A tryptophan is the lone aromatic residue at this site on a DUF397 domain-containing protein from Catenuloplanes. The rest of the mostly helical surface mixes charged, polar and hydrophobic side chains, and the binder is an 81-residue minibinder. All structures and binding effects described here are computed, not measured.

Target sequence: MRGATDEPVDAVIEHRAARRTVEAHETRGHCGLICRSDPAACTQIIWAREYLARRGELDQVAAVAAGEKEREMLHTQDASTIVGWQKGRRCDNSGPNCVEVASVPTGVAMRNSAAPTGPALQFTPEEWNTFLASAKDGDFDHLTTA

Starting binder: NRERYLIEIITENGNKYYLTLDQLKDGRWTATLQKEGSKERISFPIPIYDPDFIIDFYIERIEKKEKVKEVKAKLLKRETQ

Predicted starting complex, target first:
Amino acid sequence: MRGATDEPVDAVIEHRAARRTVEAHETRGHCGLICRSDPAACTQIIWAREYLARRGELDQVAAVAAGEKEREMLHTQDASTIVGWQKGRRCDNSGPNCVEVASVPTGVAMRNSAAPTGPALQFTPEEWNTFLASAKDGDFDHLTTA
Amino acid sequence: NRERYLIEIITENGNKYYLTLDQLKDGRWTATLQKEGSKERISFPIPIYDPDFIIDFYIERIEKKEKVKEVKAKLLKRETQ
């Protein structure tokens, strides 16, 4: 078990500031209210990237920020704008009682057929393929014990 | 350049906070927060390069108790070095 280590206030604040600066530039292109400089000329982002790079954290922080932005964009789409919904072959009952899936530009969308105009969950191709493989392995069979 | 900003933070409860940001010669920033009507001043612990982090830090602190409605920034001073 890696134990928590109390760090000096200076190091904690600098680390949080560096992470915030990188996240802000990845999501909105600038630091905020005071510093709106182009990334090539912004001394804060230059410093923050070097700080995180020395710690081996730069790629992870940038990837998390990019993933958060992509997820927010996907969350604003609703099921009514998606076409080509499909039910599985075993879903042959009349009426809404099935999971439906559709291909979308960003991967796969999933909805409850009982809520055809409600929000839909969206997944990247990698997420979808991993879910399918796990389901084929029986990893979720226990969730329905009836 | 060396700059000084006044950040006014206004809450939905009608409270107002003044955050003064001062840039040092080395490009780092110091800051002091004061609630309108209070004599208490709270200084940011260390100078750092990102003044917008300082603003976010104090907004987080205020929002533990009340919702922030508006944040306004005003440049008070700029010195060429």
């Amino acid at each position: 078990m890696r134990g928590a280590t109390d760090e000096p206030v200076d190091a904690v604040i600098e680390h949080r500031a560096a992470r915030r600066t990188v996240e802000a530039h990845e999501t909105r292109g600038h630091c905020g209210l005071i510093c709106r400089s182009d990334p090539a000329a912004c001394t804060q982002i230059i410093w923050a990237r070097e700080y995180l790079a020395r710690r081996g954290e730069l790629d992870q922080v940038a990837a998390v920020a990019a993933g958060e932005k992509e997820r927010e964009m996907l969350h604003t789409q609703d099921a009514s704008t998606i076409v080509g919904w499909q039910k599985g072959r075993r879903c042959d009952n009349s009426g809404p009682n099935c999971v439906e899936v559709a291909s979308v530009p960003t991967g796969v969308a999933m909805r409850n057929s009982a809520a055809p105009t409600g929000p839909a969950l969206q997944f990247t191709p990698e997420e979808w393929n991993t879910f399918l493989a796990s389901a084929k392995d029986g990893d979720f069979d226990h969730l329905t014990t009836a | 350049n060396r700059e000084r900003y006044l950040i006014e933070i206004i809450t939905e409860n009608g409270n107002k906070y003044y955050l003064t940001l001062d840039q040092l010669k080395d490009g780092r920033w110091t800051a002091t927060l004061q609630k309108e009507g209070s004599k208490e001043r709270i200084s940011f612990p260390i100078p750092i390069y990102d003044p917008d982090f300082i603003i976010d830090f104090y907004i987080e602190r205020i929002e533990k108790k009340e919702k922030v409605k508006e944040v306004k920034a005003k440049l008070l001073k700029r010195e060429t070095q």

Mutations are always in the binder, and the residues they contact belong to the target. Each mutant is built on and compared with the template, the best design so far.

## Mutant 1

In F44->Q/D56->H, the loop residue F44 originally packs against target I13, and D56, in the first helix, forms a salt bridge with target R20. With these mutations, binding is predicted to weaken. No reliable pose emerges. Glutamine is a poorer hydrophobic partner and histidine lacks the negative charge, so either could be responsible.

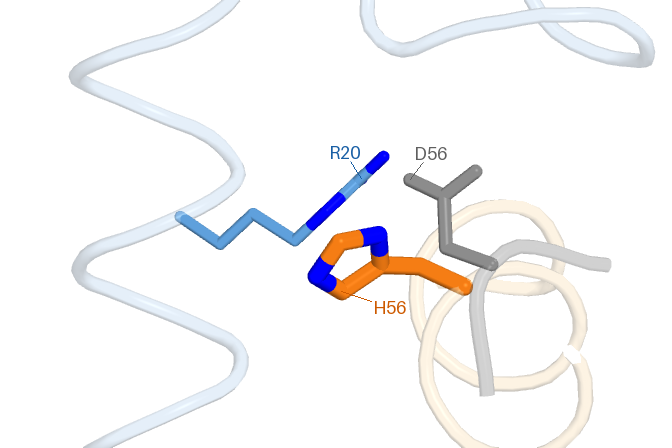
D56->H beside target R20, with the old side chain gray, the new one orange and the target's residues blue. Only one of the repeated predictions is pictured each time, with dashes for its possible hydrogen bonds; only those that persist from model to model count as bonds in the text.

## Mutant 2

Y49->S/D52->K replaces a loop tyrosine resting on target W47 and a helix aspartate that hydrogen-bonds to the backbone of target L33, I34 and C35. The pair renders the binder far less sticky in the prediction, with no dependable placement. Serine probably covers little of the tryptophan, and lysine cannot accept hydrogen bonds from backbone amides as a carboxylate can.

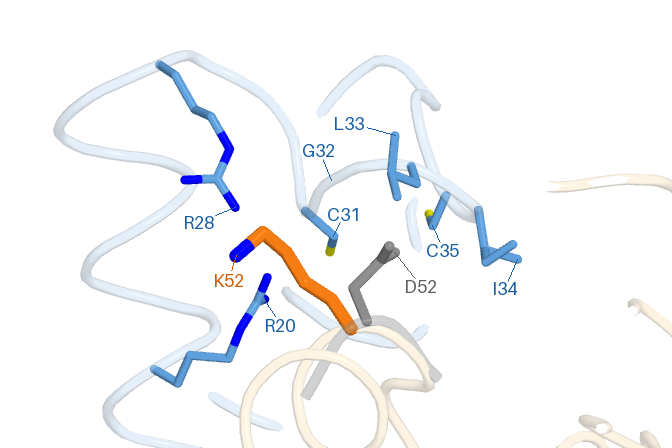
D52->K overlaid on the template's pose, near target R20, R28 and C31 through C35.

## Mutant 3

D50->N/F57->I alters a loop aspartate that pairs with target R20, hydrogen-bonds to T21 and touches Q44. F57, in the helix, has no lasting contact. Predicted binding, given these mutations, stays about level. N50 keeps the T21 bond and adds a backbone hydrogen bond to Q44, while I57 grazes R16. Binder E60 now pairs with R20, which may offset the lost charge.

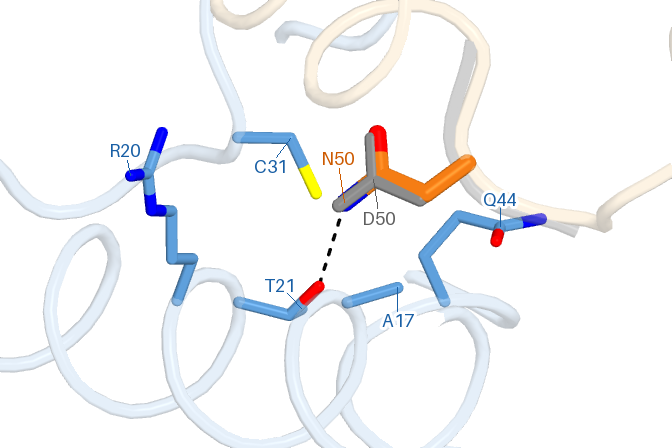
D50->N with target A17, R20, T21, C31 and Q44.

## Mutant 4

Y5->V/F57->L shrinks Y5, which lies against target I34 from the first strand, and again replaces the uninvolved F57. The model suggests that affinity remains roughly where it was. V5 still meets I34, L57 only brushes R16, and binder P45 loses contact with I13. A small hydrophobic side chain appears sufficient at position 5.

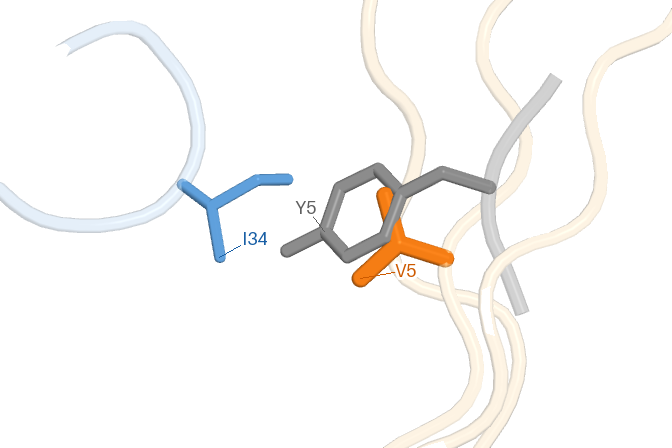
Y5->V beside target I34.

## Mutant 5

Y49->F/D56->E removes the hydroxyl from the ring on target W47 and lengthens the acid paired with target R20. If both are introduced, binding is expected to improve. F49 stays on W47, while E56 packs along R20 and forms salt bridges with R20 and R28. Binder W29 loses contact with I34. Glutamate's longer reach is a plausible explanation, although the ring change may contribute. This mutant becomes the template.

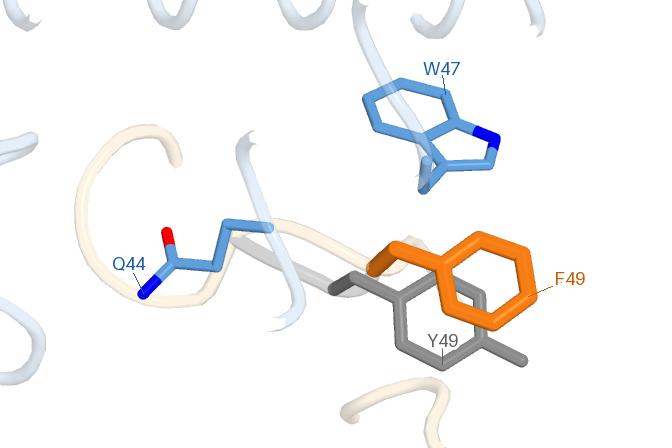
Y49->F with target Q44 and W47.

## Mutant 6

R41->K/I46->K/F57->Q changes the loop residue I46, which packs against target D10 and I13, and two residues without stable contacts. The mutations make the binder less sticky in the model. K46 trades I13 for a salt bridge with E14 while still touching D10, and Q57 hydrogen-bonds to R16. Binder D50 adds a hydrogen bond to Q44, and K41 stays uninvolved. These seemingly favorable contacts do not explain the decline.

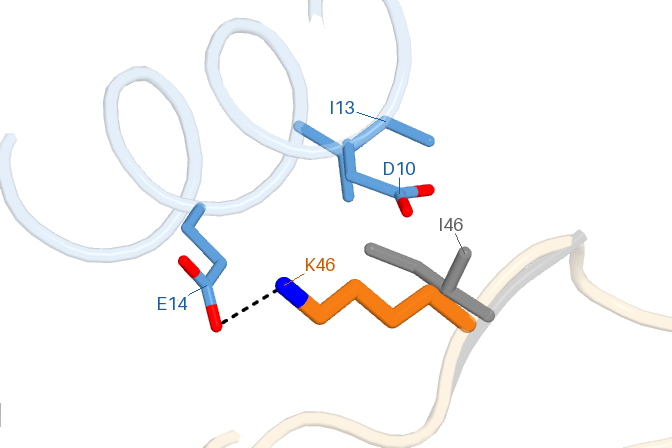
I46->K with target D10, I13 and E14.

## Mutant 7

I7->R/I46->R/F53->D puts charges at three hydrophobic positions. I7, on the first strand, grazes target I34, I46 meets D10 and I13, and the helix residue F53 lies across R16, A17 and R20. Computed binding drops sharply, and the pose is unresolved. Aspartate might attract the arginines, but it probably cannot replace a ring covering their aliphatic stems. Either new arginine could also do harm.

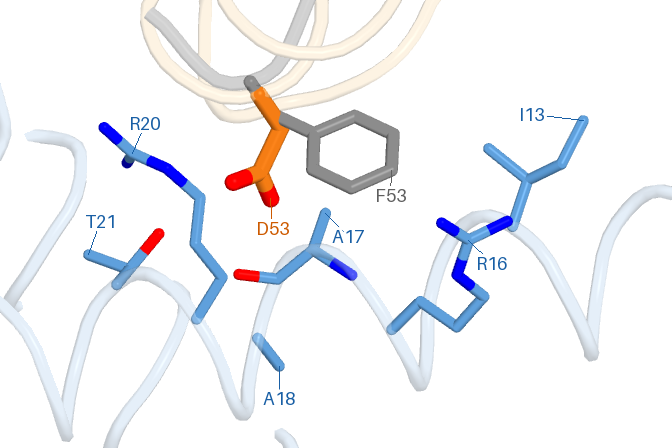
F53->D overlaid on the template's pose, near target I13, R16, A17, R20 and T21.

## Mutant 8

I46->K/L76->I combines replacement of the isoleucine on target D10 and I13 with a conservative change at a noncontacting position in the fourth strand. The model puts affinity far lower than before and gives no trustworthy pose. Lost packing on I13 may contribute, as may an effect of I76 on the fold.

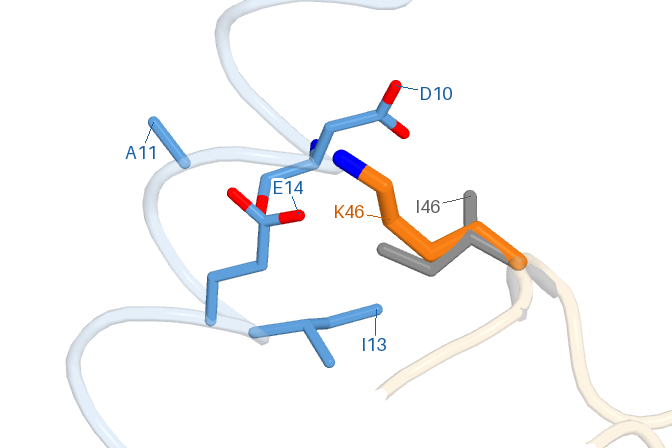
I46->K overlaid on the template's pose, near target D10, A11, I13 and E14.

## Mutant 9

P45->E/P51->R/E56->T removes a loop proline on target I13, a proline at the start of the helix on target I34 and Q44, and the glutamate bridging R20 and R28. With these changes, binding is predicted to weaken greatly. The complex is not reliably defined. The prolines likely provide rigidity as well as packing, and threonine has neither glutamate's charge nor its reach.

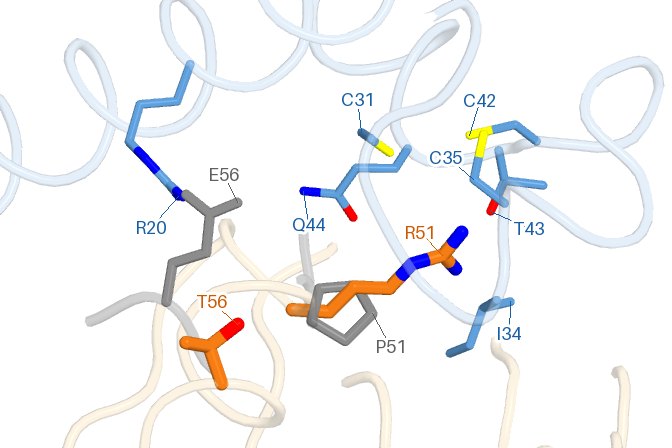
P51->R/E56->T with target R20, C31, I34, C35 and Q44.

## Mutant 10

I46->L/D50->Q/D52->I changes the isoleucine on target D10 and I13 and two aspartates. In this template D50 bonds to target T21 and touches Q44, while D52 bonds to Q44 and the L33 to C35 backbone. The modelled binder becomes much less sticky, with no settled pose. Isoleucine's side chain cannot form hydrogen bonds, making position 52 a likely but unproven cause.

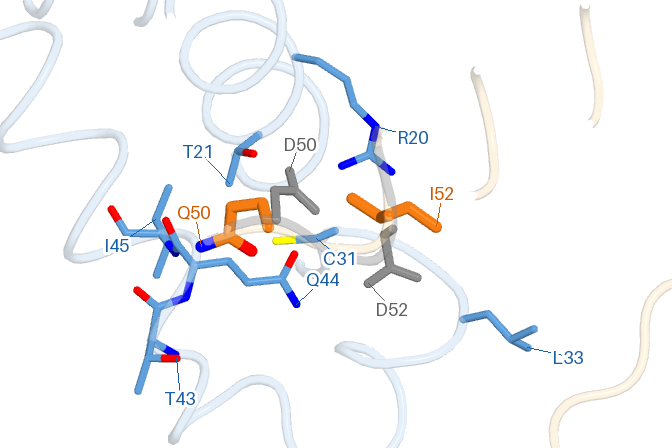
D50->Q/D52->I overlaid on the template's pose, near target R20, T21, C31, L33 and Q44.

## Mutant 11

F53->M/E56->D/A73->H replaces the ring over target R16, A17 and R20, shortens the acid reaching R20 and R28, and enlarges a fourth-strand alanine touching L33. Predicted binding falls, and the placement is uncertain. Methionine lacks a flat face, aspartate may fall short of R28, and histidine may crowd L33, but these effects cannot be separated.

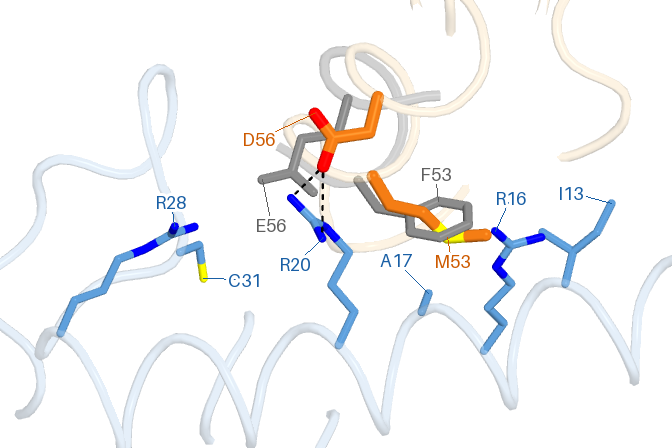
F53->M/E56->D with target I13, R16, A17, R20, R28 and C31.

## Mutant 12

S43->P/I46->K alters a noncontacting loop serine and the nearby isoleucine on target D10 and I13. The model suggests that this leaves affinity much lower. No credible pose results. Proline restricts the backbone and could distort the loop that faces I13, just as lysine removes some of its hydrophobic surface.

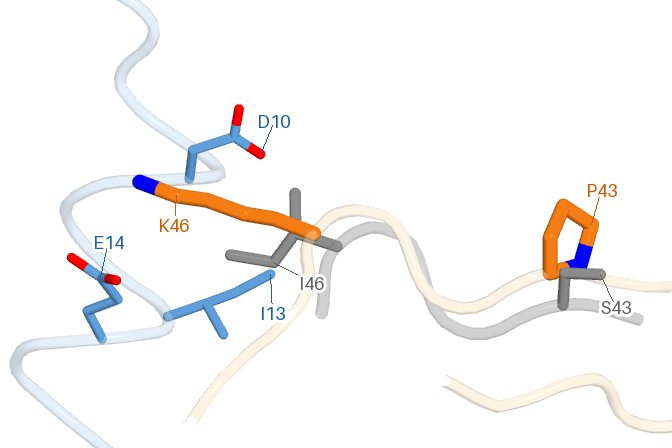
S43->P/I46->K with target D10, I13 and E14.

## Mutant 13

I46->L/I48->W/D52->E reshapes the contact with target D10 and I13, enlarges a loop residue that skims I13, E14 and A17, and lengthens the aspartate bound to the target backbone. If these are introduced, binding is expected to weaken sharply. The pose is again unreliable. Position 52 keeps its charge, so its length may matter, although tryptophan could simply be too bulky at 48.

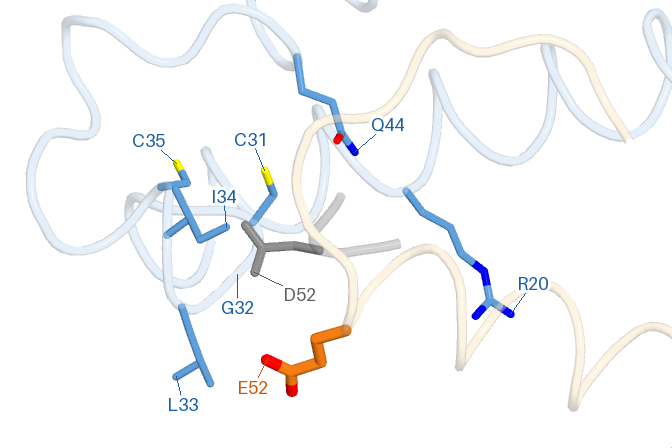
D52->E with target R20, C31 through C35 and Q44.

## Mutant 14

I46->K/Y58->F replaces the isoleucine on target D10 and I13 and removes a hydroxyl from a helix residue with no regular target contact. The pair renders the binder far less sticky in the calculation, and its position is unresolved. The hydroxyl might support the binder's own structure, but no contacts are available to identify the cause.

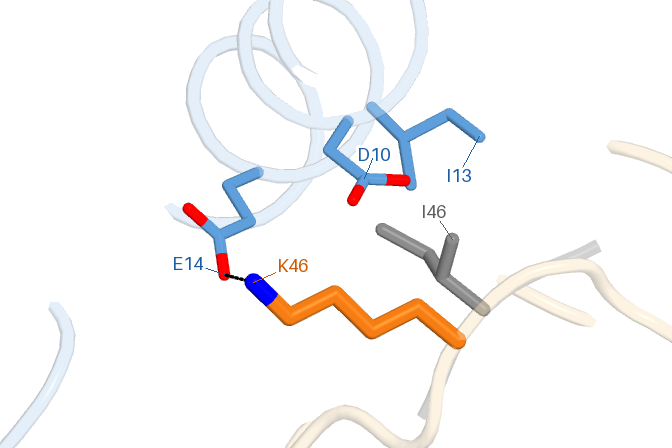
I46->K beside target D10, I13 and E14.

## Mutant 15

I7->M/I46->V/F49->H changes a marginal contact with target I34, the packing on D10 and I13, and the ring on W47. Given these mutations, computed binding drops steeply, with no well-defined complex. Smaller valine and more polar histidine may each reduce hydrophobic contact.

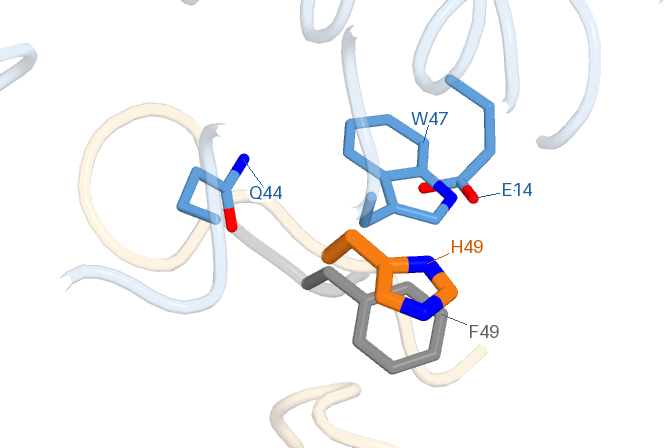
F49->H with target E14, Q44 and W47.

## Mutant 16

N1->S/I46->K changes the noncontacting amino-terminal residue along with the isoleucine on target D10 and I13. The model leaves affinity lower than before and finds no dependable pose. Because the terminal change is probably mild, the result suggests that K46 by itself does not help this template.

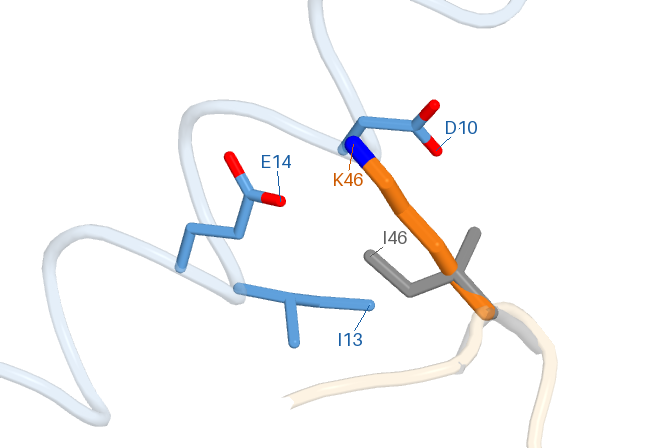
I46->K overlaid on the template's pose, near target D10, I13 and E14.

## Mutant 17

I46->K/D50->A/F57->Q replaces the isoleucine on target D10 and I13, the aspartate contacting T21 and Q44, and the uninvolved F57. With these mutations, binding is predicted to improve greatly. K46 touches D10 and forms a salt bridge with E14, and Q57 hydrogen-bonds to R16. A50 sits lightly against A17, T21, Q44 and W47, while binder D52 gains packing and a backbone hydrogen bond with Q44.

Mutant 6 makes the same K46 and Q57 contacts yet fares worse, differing only in having K41 and D50. Alanine may spare the cost of burying a charge and let the helix settle against target Q44. It is never tested alone, however, so the gain belongs to the combination. This mutant becomes the template.

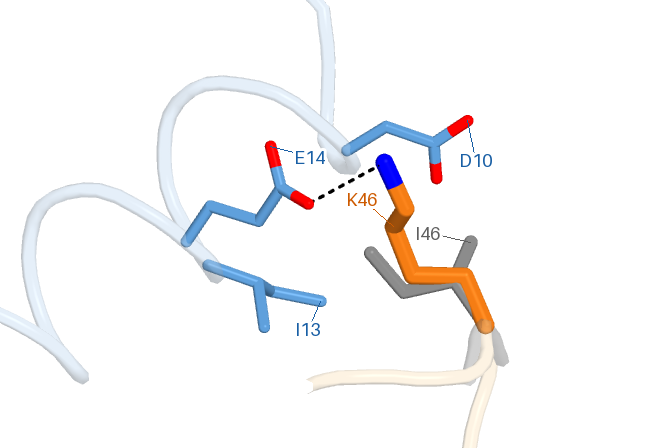
I46->K among target D10, I13 and E14.

## Mutant 18

F49->K/A50->N replaces the ring on target W47 and the alanine lying lightly against A17, T21, Q44 and W47. The pair makes the binder much less sticky in the prediction. K49 still touches W47, and N50 packs against A17 and W47 and hydrogen-bonds to T21, but binder I55 loses L33. Lysine may be a poor substitute for the ring. Asparagine, tolerated in mutant 3 as a replacement for aspartate, may fit less well than alanine.

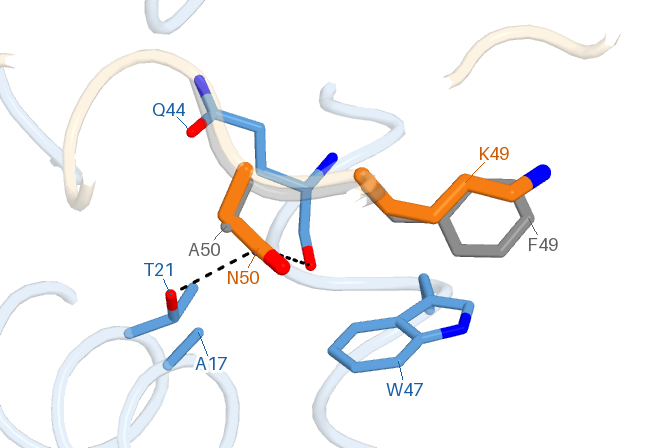
F49->K/A50->N with target A17, T21, Q44 and W47.

## What the predictions favor

The best design is mutant 17, which carries I46->K/Y49->F/D50->A/D56->E/F57->Q relative to the start. Its predicted binding is far better than the starting binder's, and its interface is modelled with confidence.

Final binder: NRERYLIEIITENGNKYYLTLDQLKDGRWTATLQKEGSKERISFPKPIFAPDFIIEQYIERIEKKEKVKEVKAKLLKRETQ

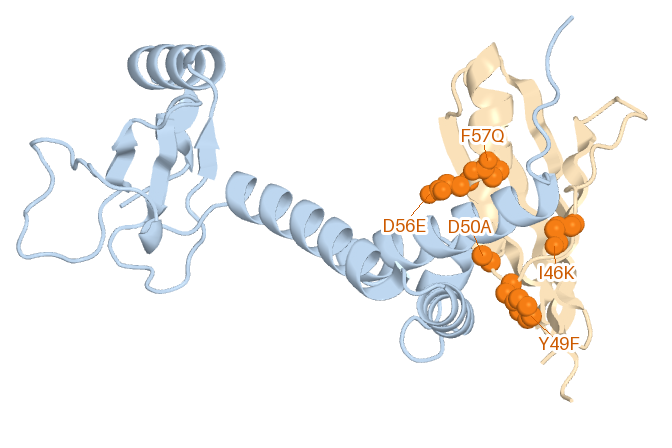
The whole final complex, with the target pale blue, the binder pale orange and side chains that differ from the start as orange spheres.

The predictions favor a short acid at binder position 52, hydrogen-bonded to the target's L33 to C35 backbone and Q44. Hydrophobic packing surrounds it: binder Y5, P51, I55 and V71 cover target L33 and I34, with valine also tolerated at 5. Phenylalanines suit position 49, on target W47, and position 53, across target R16, A17 and R20. Binder F44 and P45 cover target I13.

Among the other positions, the favored set is glutamate at 56 for target R20, glutamine at 57 for target R16, lysine at 46 for target E14 and a small alanine at 50. The R28 salt bridge does not persist in the final model. K46 appears to depend on its context, since every mutant combining it with D50 loses ground.

The changes to avoid, each seen only alongside other mutations, are replacing D52 or F53, putting serine, histidine or lysine at 49, removing the acid at 56, and exchanging the interface prolines for charged residues. Added hydrogen bonds or salt bridges do not by themselves ensure better predicted binding.